Mutating a nanobody against a WXG100 family protein

The target was a WXG100 family type VII secretion target.

Target sequence: MGNPDIQDLNSRAASLRSLADHIESLVDPPHTQSTQTMKTWAGPNADDVRGKLKSWRTKCSTVAKTLRVEAHKASQEAKDLQHPKK

Starting nanobody, numbered sequentially along the chain: QVQLQESGGGLVQAGGSLRLSCVASGRTDSSALDVWFRQAPGKERKFVAAILRRLIAYAESVKGRFTISRDNAKNTVHLQMNSLKPEDTAVYYCHSMQFGLAEEYWGKGTQVTVSS

In silico complex, binder last:
């Protein structure tokens, strides 16, 4: 097994990024395209629905950003352990 | 409609353990993203751990000391906290994003105090 602290930090960074990507996939166009074929959100009087979905996507993006910030911290600590003078 | 209730907080000595629970009444979507956050006195609220189905992620600061889990039969998310340090002292909040409902919910928080 390699350096367990470095390996653990990089694994955690990957997990955080994977979760952020997954959250975005749940609210982004590939999933929305599948549900949008039902045309619940594309009608001419859908402005209120679009507004609510935009707010929801913003909240999800904020959570995903938080996870990516934590992933960056973990990746940076792993680099610092490899190169301590940084 | 979903209501979250945390429990399991308290005062513990450094090196000790606590198990937090977050019970969600009214949840019907097992695909929810459940997250623990914490807020130390005078600090910003920070991410601790998250679970979405089989995907689990932790903040760097809890380096293998904390374990998140979900019991879907009881609609409960747990945070097992081992090897507690004074730096873990905070109010711990559970948060749930229900993707089927496009809704988010917060618990009221539970205080964890770790004394040296």
């Amino acid at each position: 097994m390699g350096n367990p602290d470095i390996q653990d930090l990089n694994s955690r960074a990957a997990s955080l990024r994977s979760l952020a990507d997954h959250i975005e996939s749940l609210v982004d166009p590939p999933h929305t395209q599948s549900t949008q074929t039902m045309k619940t959100w594309a009608g001419p009087n859908a402005d209120d629905v679009r507004g609510k979905l935009k707010s929801w996507r913003t909240k999800c993006s904020t959570v995903a950003k938080t996870l990516r910030v934590e992933a960056h911290k973990a990746s940076q600590e792993a680099k610092d352990l490899q190169h301590p003078k940084k | 409609q979903v209501q979250l209730q945390e429990s399991g907080g308290g005062l513990v000595q450094a090196g000790g353990s606590l198990r937090l629970s977050c019970v969600a009444s009214g949840r019907t979507d097992s695909s929810a993203l459940d997250v623990w956050f914490r807020q130390a006195p005078g600090k910003e609220r920070k991410f601790v751990a998250a679970i979405l189905r089989r995907l689990i992620a932790y903040a760097e600061s809890v380096k293998g000391r904390f374990t998140i889990s979900r019991d879907n039969a009881k609609n409960t998310v747990h945070l097992q906290m081992n090897s507690l340090k004074p730096e873990d002292t905070a109010v711990y909040y559970c948060h749930s994003m229900q993707f089927g409902l496009a809704e988010e919910y917060w618990g009221k928080g539970t205080q964890v105090t770790v004394s040296s």

Every structure and binding outcome here was computed, and none was measured.

1. The binder was modified through I56Y in CDR2, and its predicted affinity fell. Neither the starting design nor this candidate could be placed reliably on the target, so no contact explained the decline. The starting design remained the current lead.

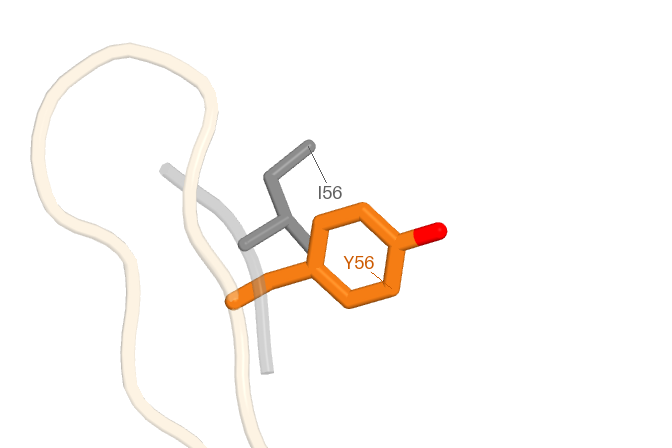
Binder mutation I56Y, with the old side chain gray and the new one orange; target residues, blue in close-ups, were too distant to draw here. The close-ups each come from a single predicted structure, whose polar contacts are dashed; only those that persist from model to model count as bonds in the text.

2. With the current lead as the baseline, L55N in CDR2 lowered predicted affinity. A short polar amide replaced a hydrophobic side chain, but the binding mode was uncertain with either, leaving the cause unknown. The mutation was dropped.

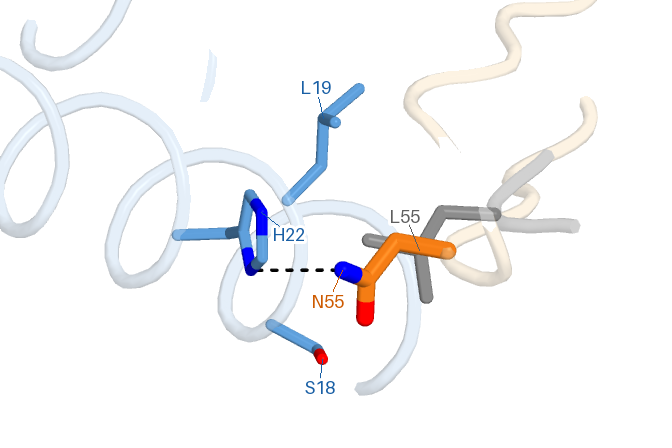
Binder mutation L55N, with target S18, L19 and H22.

3. Given A102D in CDR3, binding was expected to diminish. The mutation put a negative charge in place of a methyl group. With no dependable placement before or after, the loss could not be traced to a target residue, and alanine stayed.

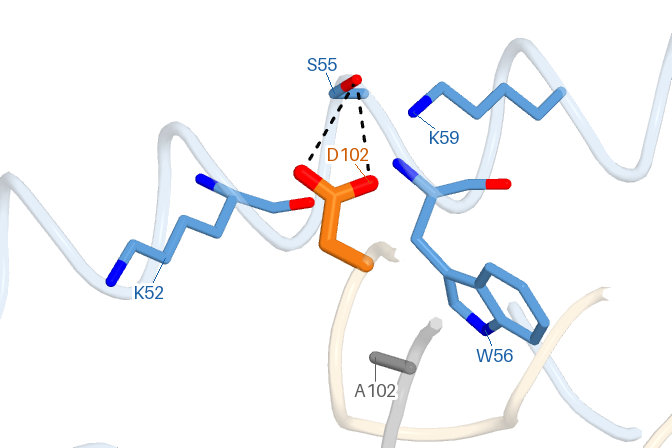
Binder mutation A102D, with target K52, S55, W56 and K59.

4. In predicted binding, M97F, Q98F, F99V and E103F together made the binder inferior to the current lead. CDR3 became more aromatic and lost a charge, yet the nanobody still found no well-defined site. The individual effects could not be separated, and all four were discarded.

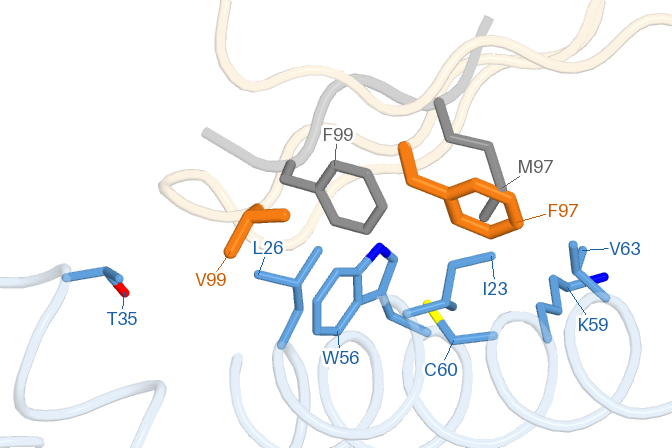
Binder mutations M97F and F99V, with target I23, L26, W56, C60 and V63.

5. The binder was altered through L55Q in CDR2, and its predicted affinity rose sharply. A credible complex appeared, in which binder Q55 hydrogen-bonded to target S18 and H22 and lay against L19 and H22 on the same helix. Glutamine carries the same amide as asparagine on a side chain one methylene longer. Since leucine lacks the amide and asparagine had done poorly, the site probably needed both hydrogen bonding and reach. This candidate became the current lead.

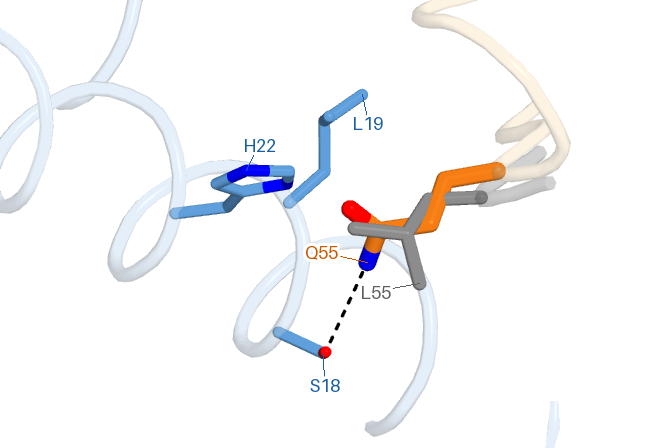
Binder mutation L55Q, with target S18, L19 and H22.

6. Relative to the current lead, Q55N, A57V and A59V in CDR2 with E104L in CDR3 greatly lowered predicted affinity. Beforehand, binder Q55 had bonded to target S18 and H22, A57 had rested on target L16, A59 had grazed target E70, and E104 had met target K59. Afterwards the placement was unreliable. Shortening the amide was a plausible cause, but the bulkier valines or the loss of an acid beside lysine could also have contributed. None was kept.

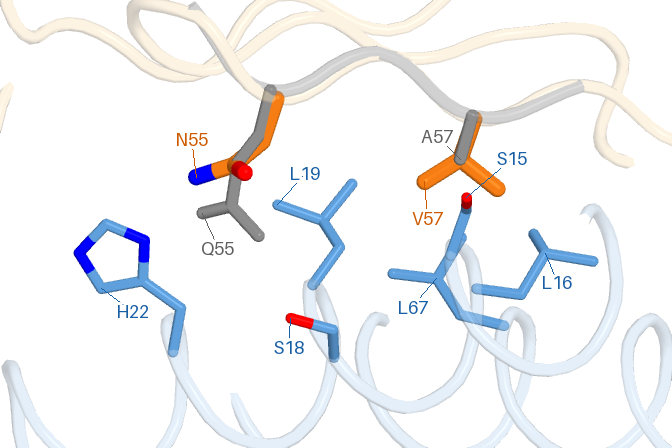
Binder mutations Q55N and A57V laid onto the earlier design's pose, with target L16, S18, L19 and H22.

7. Given L52Y and Y58R in CDR2 with H95F and E104T in CDR3, much weaker binding was expected. In the current lead, binder L52 sat against target L19 and H22, and binder E104 against target K59. Binder Y58 only skimmed target R12 and L16, as binder H95 did target V63. The candidate had no trustworthy binding mode, and it was set aside without any one mutation being identifiable as the cause.

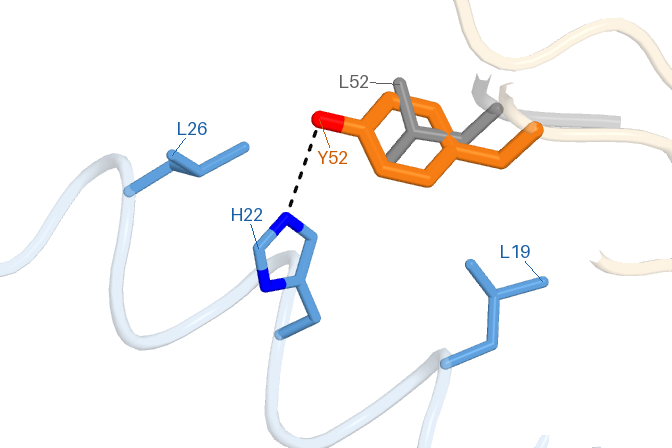
Binder mutation L52Y, with target L19, H22 and L26.

8. In modelled binding, A102G in CDR3 left the binder far inferior to the current lead. The alanine methyl had touched target W56, whereas with glycine the whole complex became uncertain. Glycine removes that nonpolar contact and makes a loop more flexible, and either effect might have accounted for the loss. Alanine was retained.

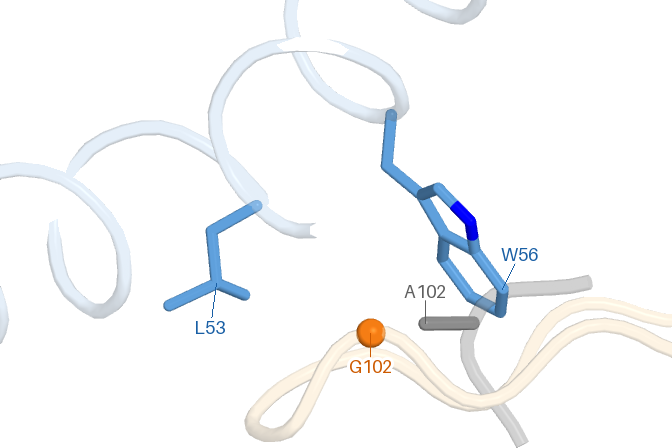
Binder mutation A102G, with target L53 and W56.

9. The binder was changed through A102M, and its predicted affinity rose. Methionine kept alanine's contact with target W56 and extended to target L53, about one helical turn away. A long, flexible, nonpolar side chain can fit along both an indole ring and a leucine. The progression from glycine through alanine to methionine, along with the poor result for aspartate, suggested that this position rewarded hydrophobic coverage. The current lead now carried L55Q and A102M.

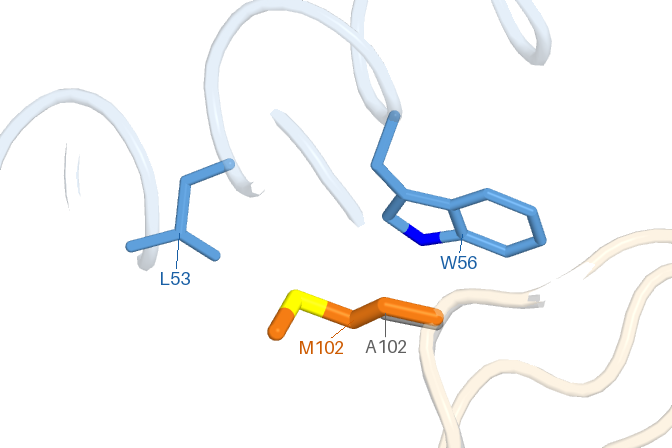
Binder mutation A102M, with target L53 and W56.

10. Compared with the current lead, M97L in CDR3 kept predicted affinity near baseline. Methionine had contacted target W56, K59, C60 and V63, and leucine held all of these except K59. The nonpolar part of this patch appeared to accept either aliphatic side chain. With no clear gain, the current lead was unchanged.

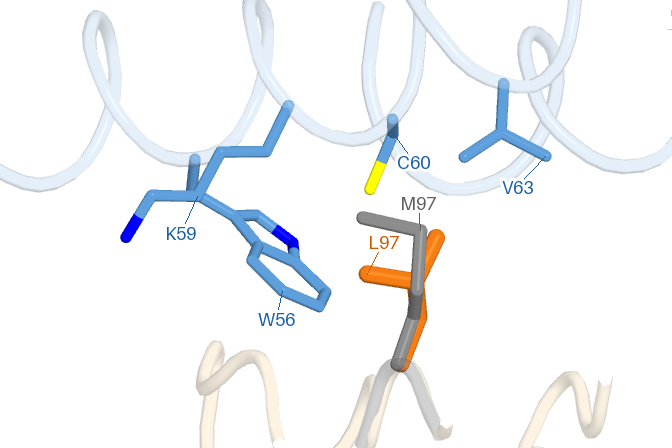
Binder mutation M97L, with target W56, K59, C60 and V63.

11. Given Y58K in CDR2, binding was expected to be essentially unaltered. Tyrosine and lysine both made only glancing contact with target R12 and L16, which may explain why a positive charge near arginine was tolerated. Binder framework residue E60 also lost its contact with target A74, at no evident cost. The mutation was not adopted.

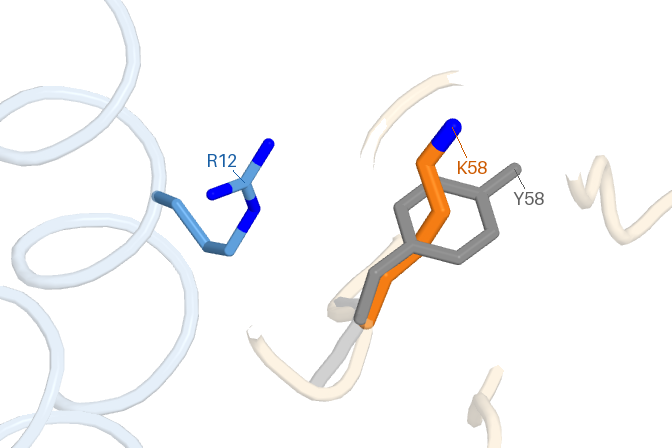
Binder mutation Y58K, with target R12.

12. For predicted binding, L33Y in CDR1 made the binder markedly inferior to the current lead. Tyrosine preserved leucine's contacts with target L19 and I23 and added target V63. Elsewhere, binder framework residues F47 and E60 parted from target T66 and A74, respectively. The large ring may have crowded the space between the target's helices and shifted the nanobody, outweighing the added contact. The candidate was dropped.

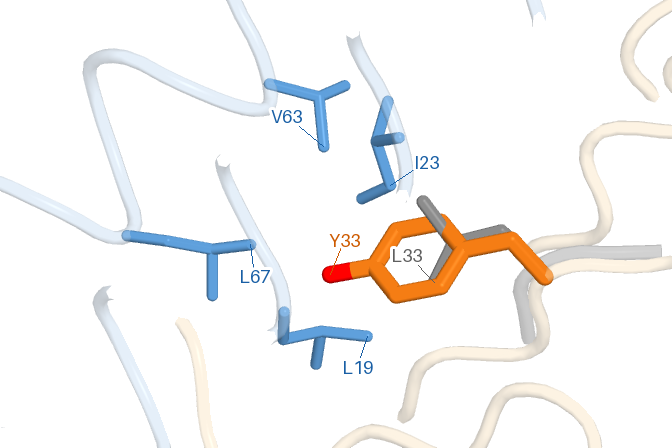
Binder mutation L33Y, with target L19, I23, V63 and L67.

13. The binder was modified through L33I in CDR1 and M97L, F99Y and E104D in CDR3, and its computed affinity fell. Binder I33 kept target I23 but lost L19, while binder L97 kept target K59, C60 and V63 but lost W56. Binder F99 had covered target L26, V27, W56 and C60, of which tyrosine retained only L26 and W56, perhaps because its hydroxyl suited this nonpolar patch poorly. Binder D104 gained a salt bridge with target K59. The thinner hydrophobic packing seemed to outweigh that gain, though no single mutation could be blamed. The set was not carried forward.

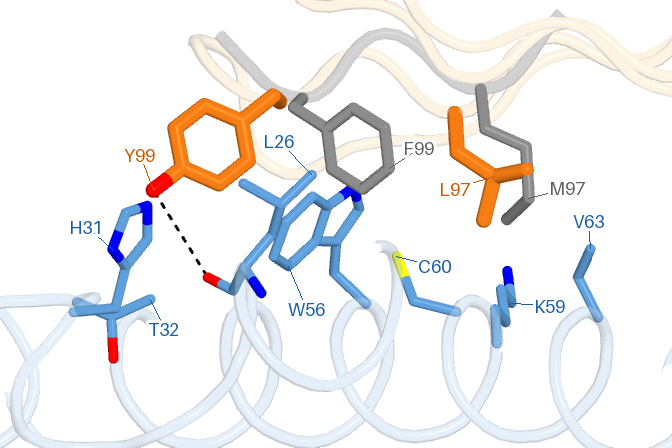
Binder mutations F99Y and M97L, with target L26, W56, K59, C60 and V63.

14. With the current lead as the reference, L33S in CDR1 lowered predicted affinity. Leucine had lain against target L19 and I23, whereas serine only brushed I23. Binder E60 again lost target A74. A small polar side chain was probably a poor partner for these aliphatic residues, which offer its hydroxyl no side-chain hydrogen bond. Leucine stayed.

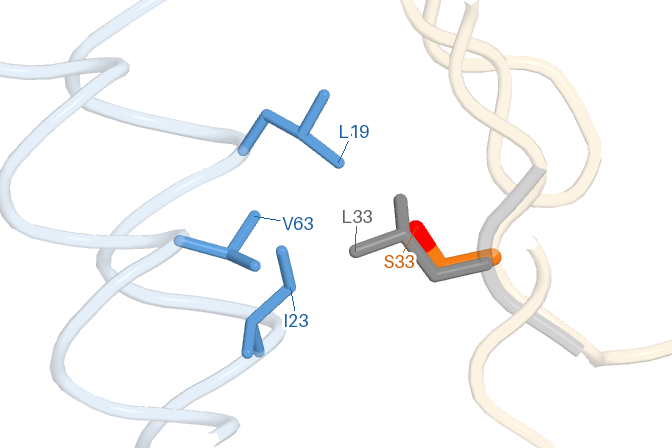
Binder mutation L33S, with target L19, I23 and V63.

15. Given L52N in CDR2, the expectation was diminished binding. Leucine's packing against target L19 and H22 dwindled to marginal contact with asparagine, and binder Q55 lost its hydrogen bond to target H22. Binder L52 therefore seemed both to cover nonpolar surface and to support the neighbouring polar interaction. The current lead stood.

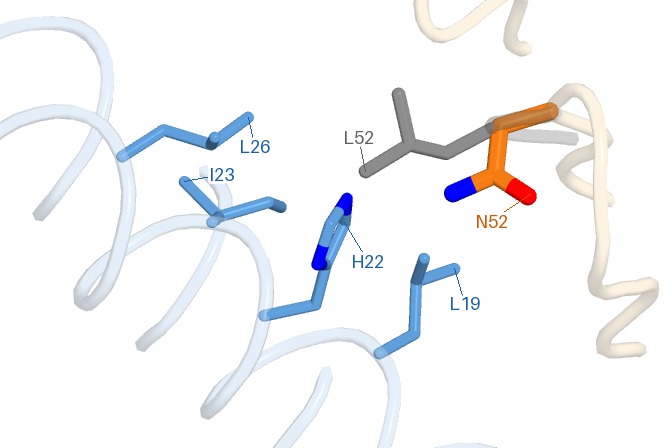
Binder mutation L52N, with target L19, H22, I23 and L26.

16. In computed binding, Y58V in CDR2 left the binder inferior to the current lead. Valine grazed target R12 and L16 just as tyrosine had, so the local contacts did not explain the result. Elsewhere, binder K63 came close to the like-charged target R12, binder L33 lost target L19, and binder E60 lost target A74. Because lysine had been tolerated here, the short, branched valine may have acted indirectly by changing how the nanobody sat. Tyrosine was kept.

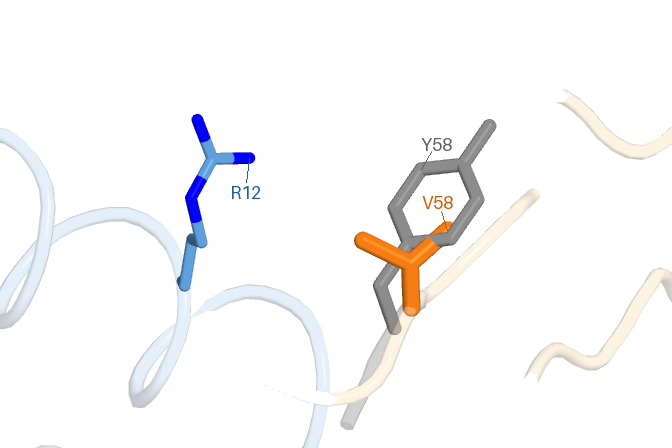
Binder mutation Y58V, with target R12.

17. The binder was altered through L33E in CDR1 and L52M, A57L and A59S in CDR2, and its predicted affinity fell steeply. Binder L33, L52 and A57 had together covered target L16, L19, H22 and I23, with binder A59 just reaching target E70. The candidate could no longer be positioned with confidence. A charge facing nonpolar residues or extra bulk against target L16 could have been responsible, but neither was tested alone. All four were discarded.

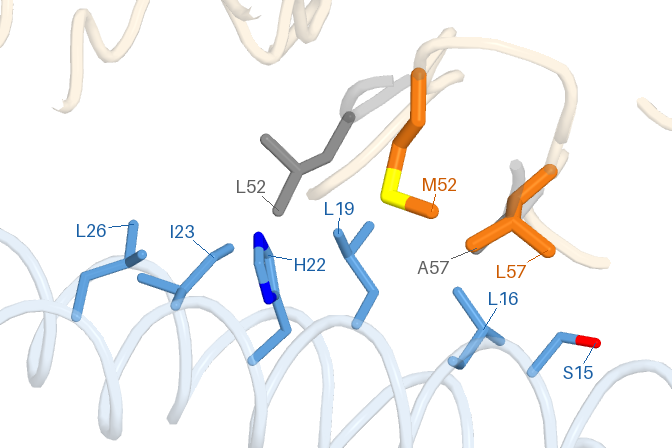
Binder mutations A57L and L52M, with target L16, L19, H22, I23 and L26.

18. Against the baseline of the current lead, Q55V in CDR2 greatly lowered predicted affinity. Glutamine had hydrogen-bonded to target H22 and to both the side chain and backbone of target S18. Valine touched target S18 and L19 but could form none of those bonds. Binder F47 and E60 also lost target T66 and A74, respectively. As with the original leucine, a nonpolar side chain appeared unable to stand in for the amide, and glutamine was retained.

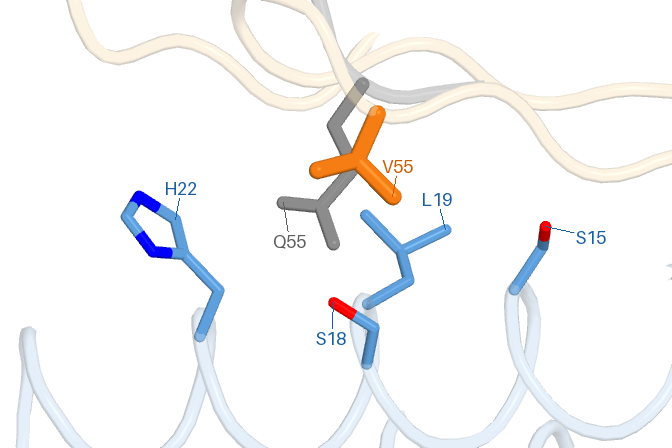
Binder mutation Q55V, with target S15, S18, L19 and H22.

19. Given L33A in CDR1 with M97L, E103D and E104D in CDR3, binding was expected to improve. Binder A33 kept target I23 while giving up L19. Binder L97 traded target K59 for I23 and held W56, C60 and V63, possibly using room left by the alanine. Binder D104 added a salt bridge to target K59, whereas binder D103, like the glutamate before it, only skimmed target W56. Elsewhere, binder L52 gained target L26, binder F99 lost target C60, and binder E60 lost target A74. M97L had been neutral alone, and both it and E104D had appeared in the poorer candidate 13, so the gain could be credited only to the combination. All four were kept.

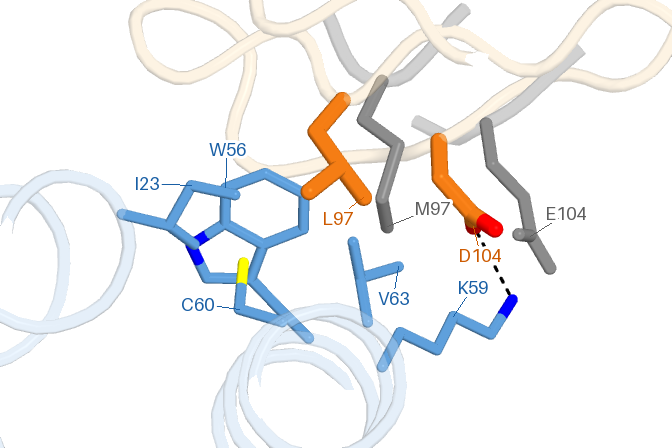
Binder mutations M97L and E104D, with target I23, W56, K59, C60 and V63.

Candidate 19 was the best design overall, with predicted binding far better than at the start. It carried L33A, L55Q, M97L, A102M, E103D and E104D.

Final sequence: QVQLQESGGGLVQAGGSLRLSCVASGRTDSSAADVWFRQAPGKERKFVAAILRRQIAYAESVKGRFTISRDNAKNTVHLQMNSLKPEDTAVYYCHSLQFGLMDDYWGKGTQVTVSS

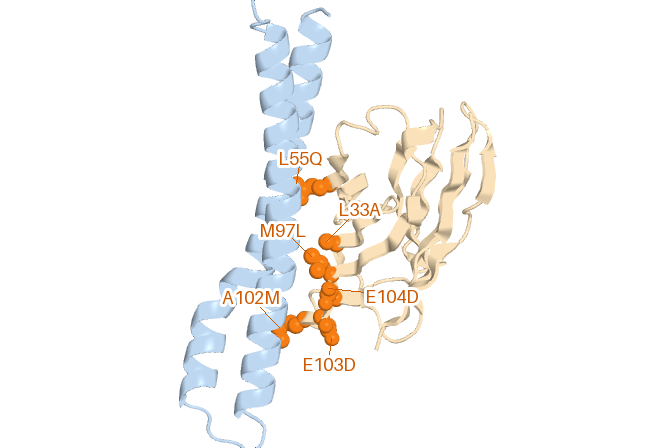
The final complex, with the target pale blue, the binder pale orange and the side chains that differ from the start as orange spheres.

The predictions favored a binder that covered the target's nonpolar helical surface and made polar contacts beside it. The clearest preferences were glutamine at binder position 55, long enough to hydrogen-bond to target S18 and H22, and methionine at binder position 102, against target L53 and W56. Leucine suited binder position 52, over target L19, H22 and L26. An aliphatic residue at binder position 97 and phenylalanine at 99 shared target I23 and W56. Alanine at binder position 33 and aspartate at 104, the latter paired with target K59, were favored only in combination.

Other contacts were never tested individually. Binder F47 lay against target L16, T66, L67 and E70, while binder A57 and A59 met target L16 and E70, respectively. Binder K63 formed a salt bridge with target D8, and binder E60 made a backbone hydrogen bond to target E70, though it sat near the like-charged target E77.

On the binder, the predictions disfavored a shorter amide or a nonpolar residue at 55, glycine or aspartate at 102, asparagine at 52, tyrosine or serine at 33, and valine at 58. They favored added hydrophobic bulk where it extended the packing and left the rest of the interface in place.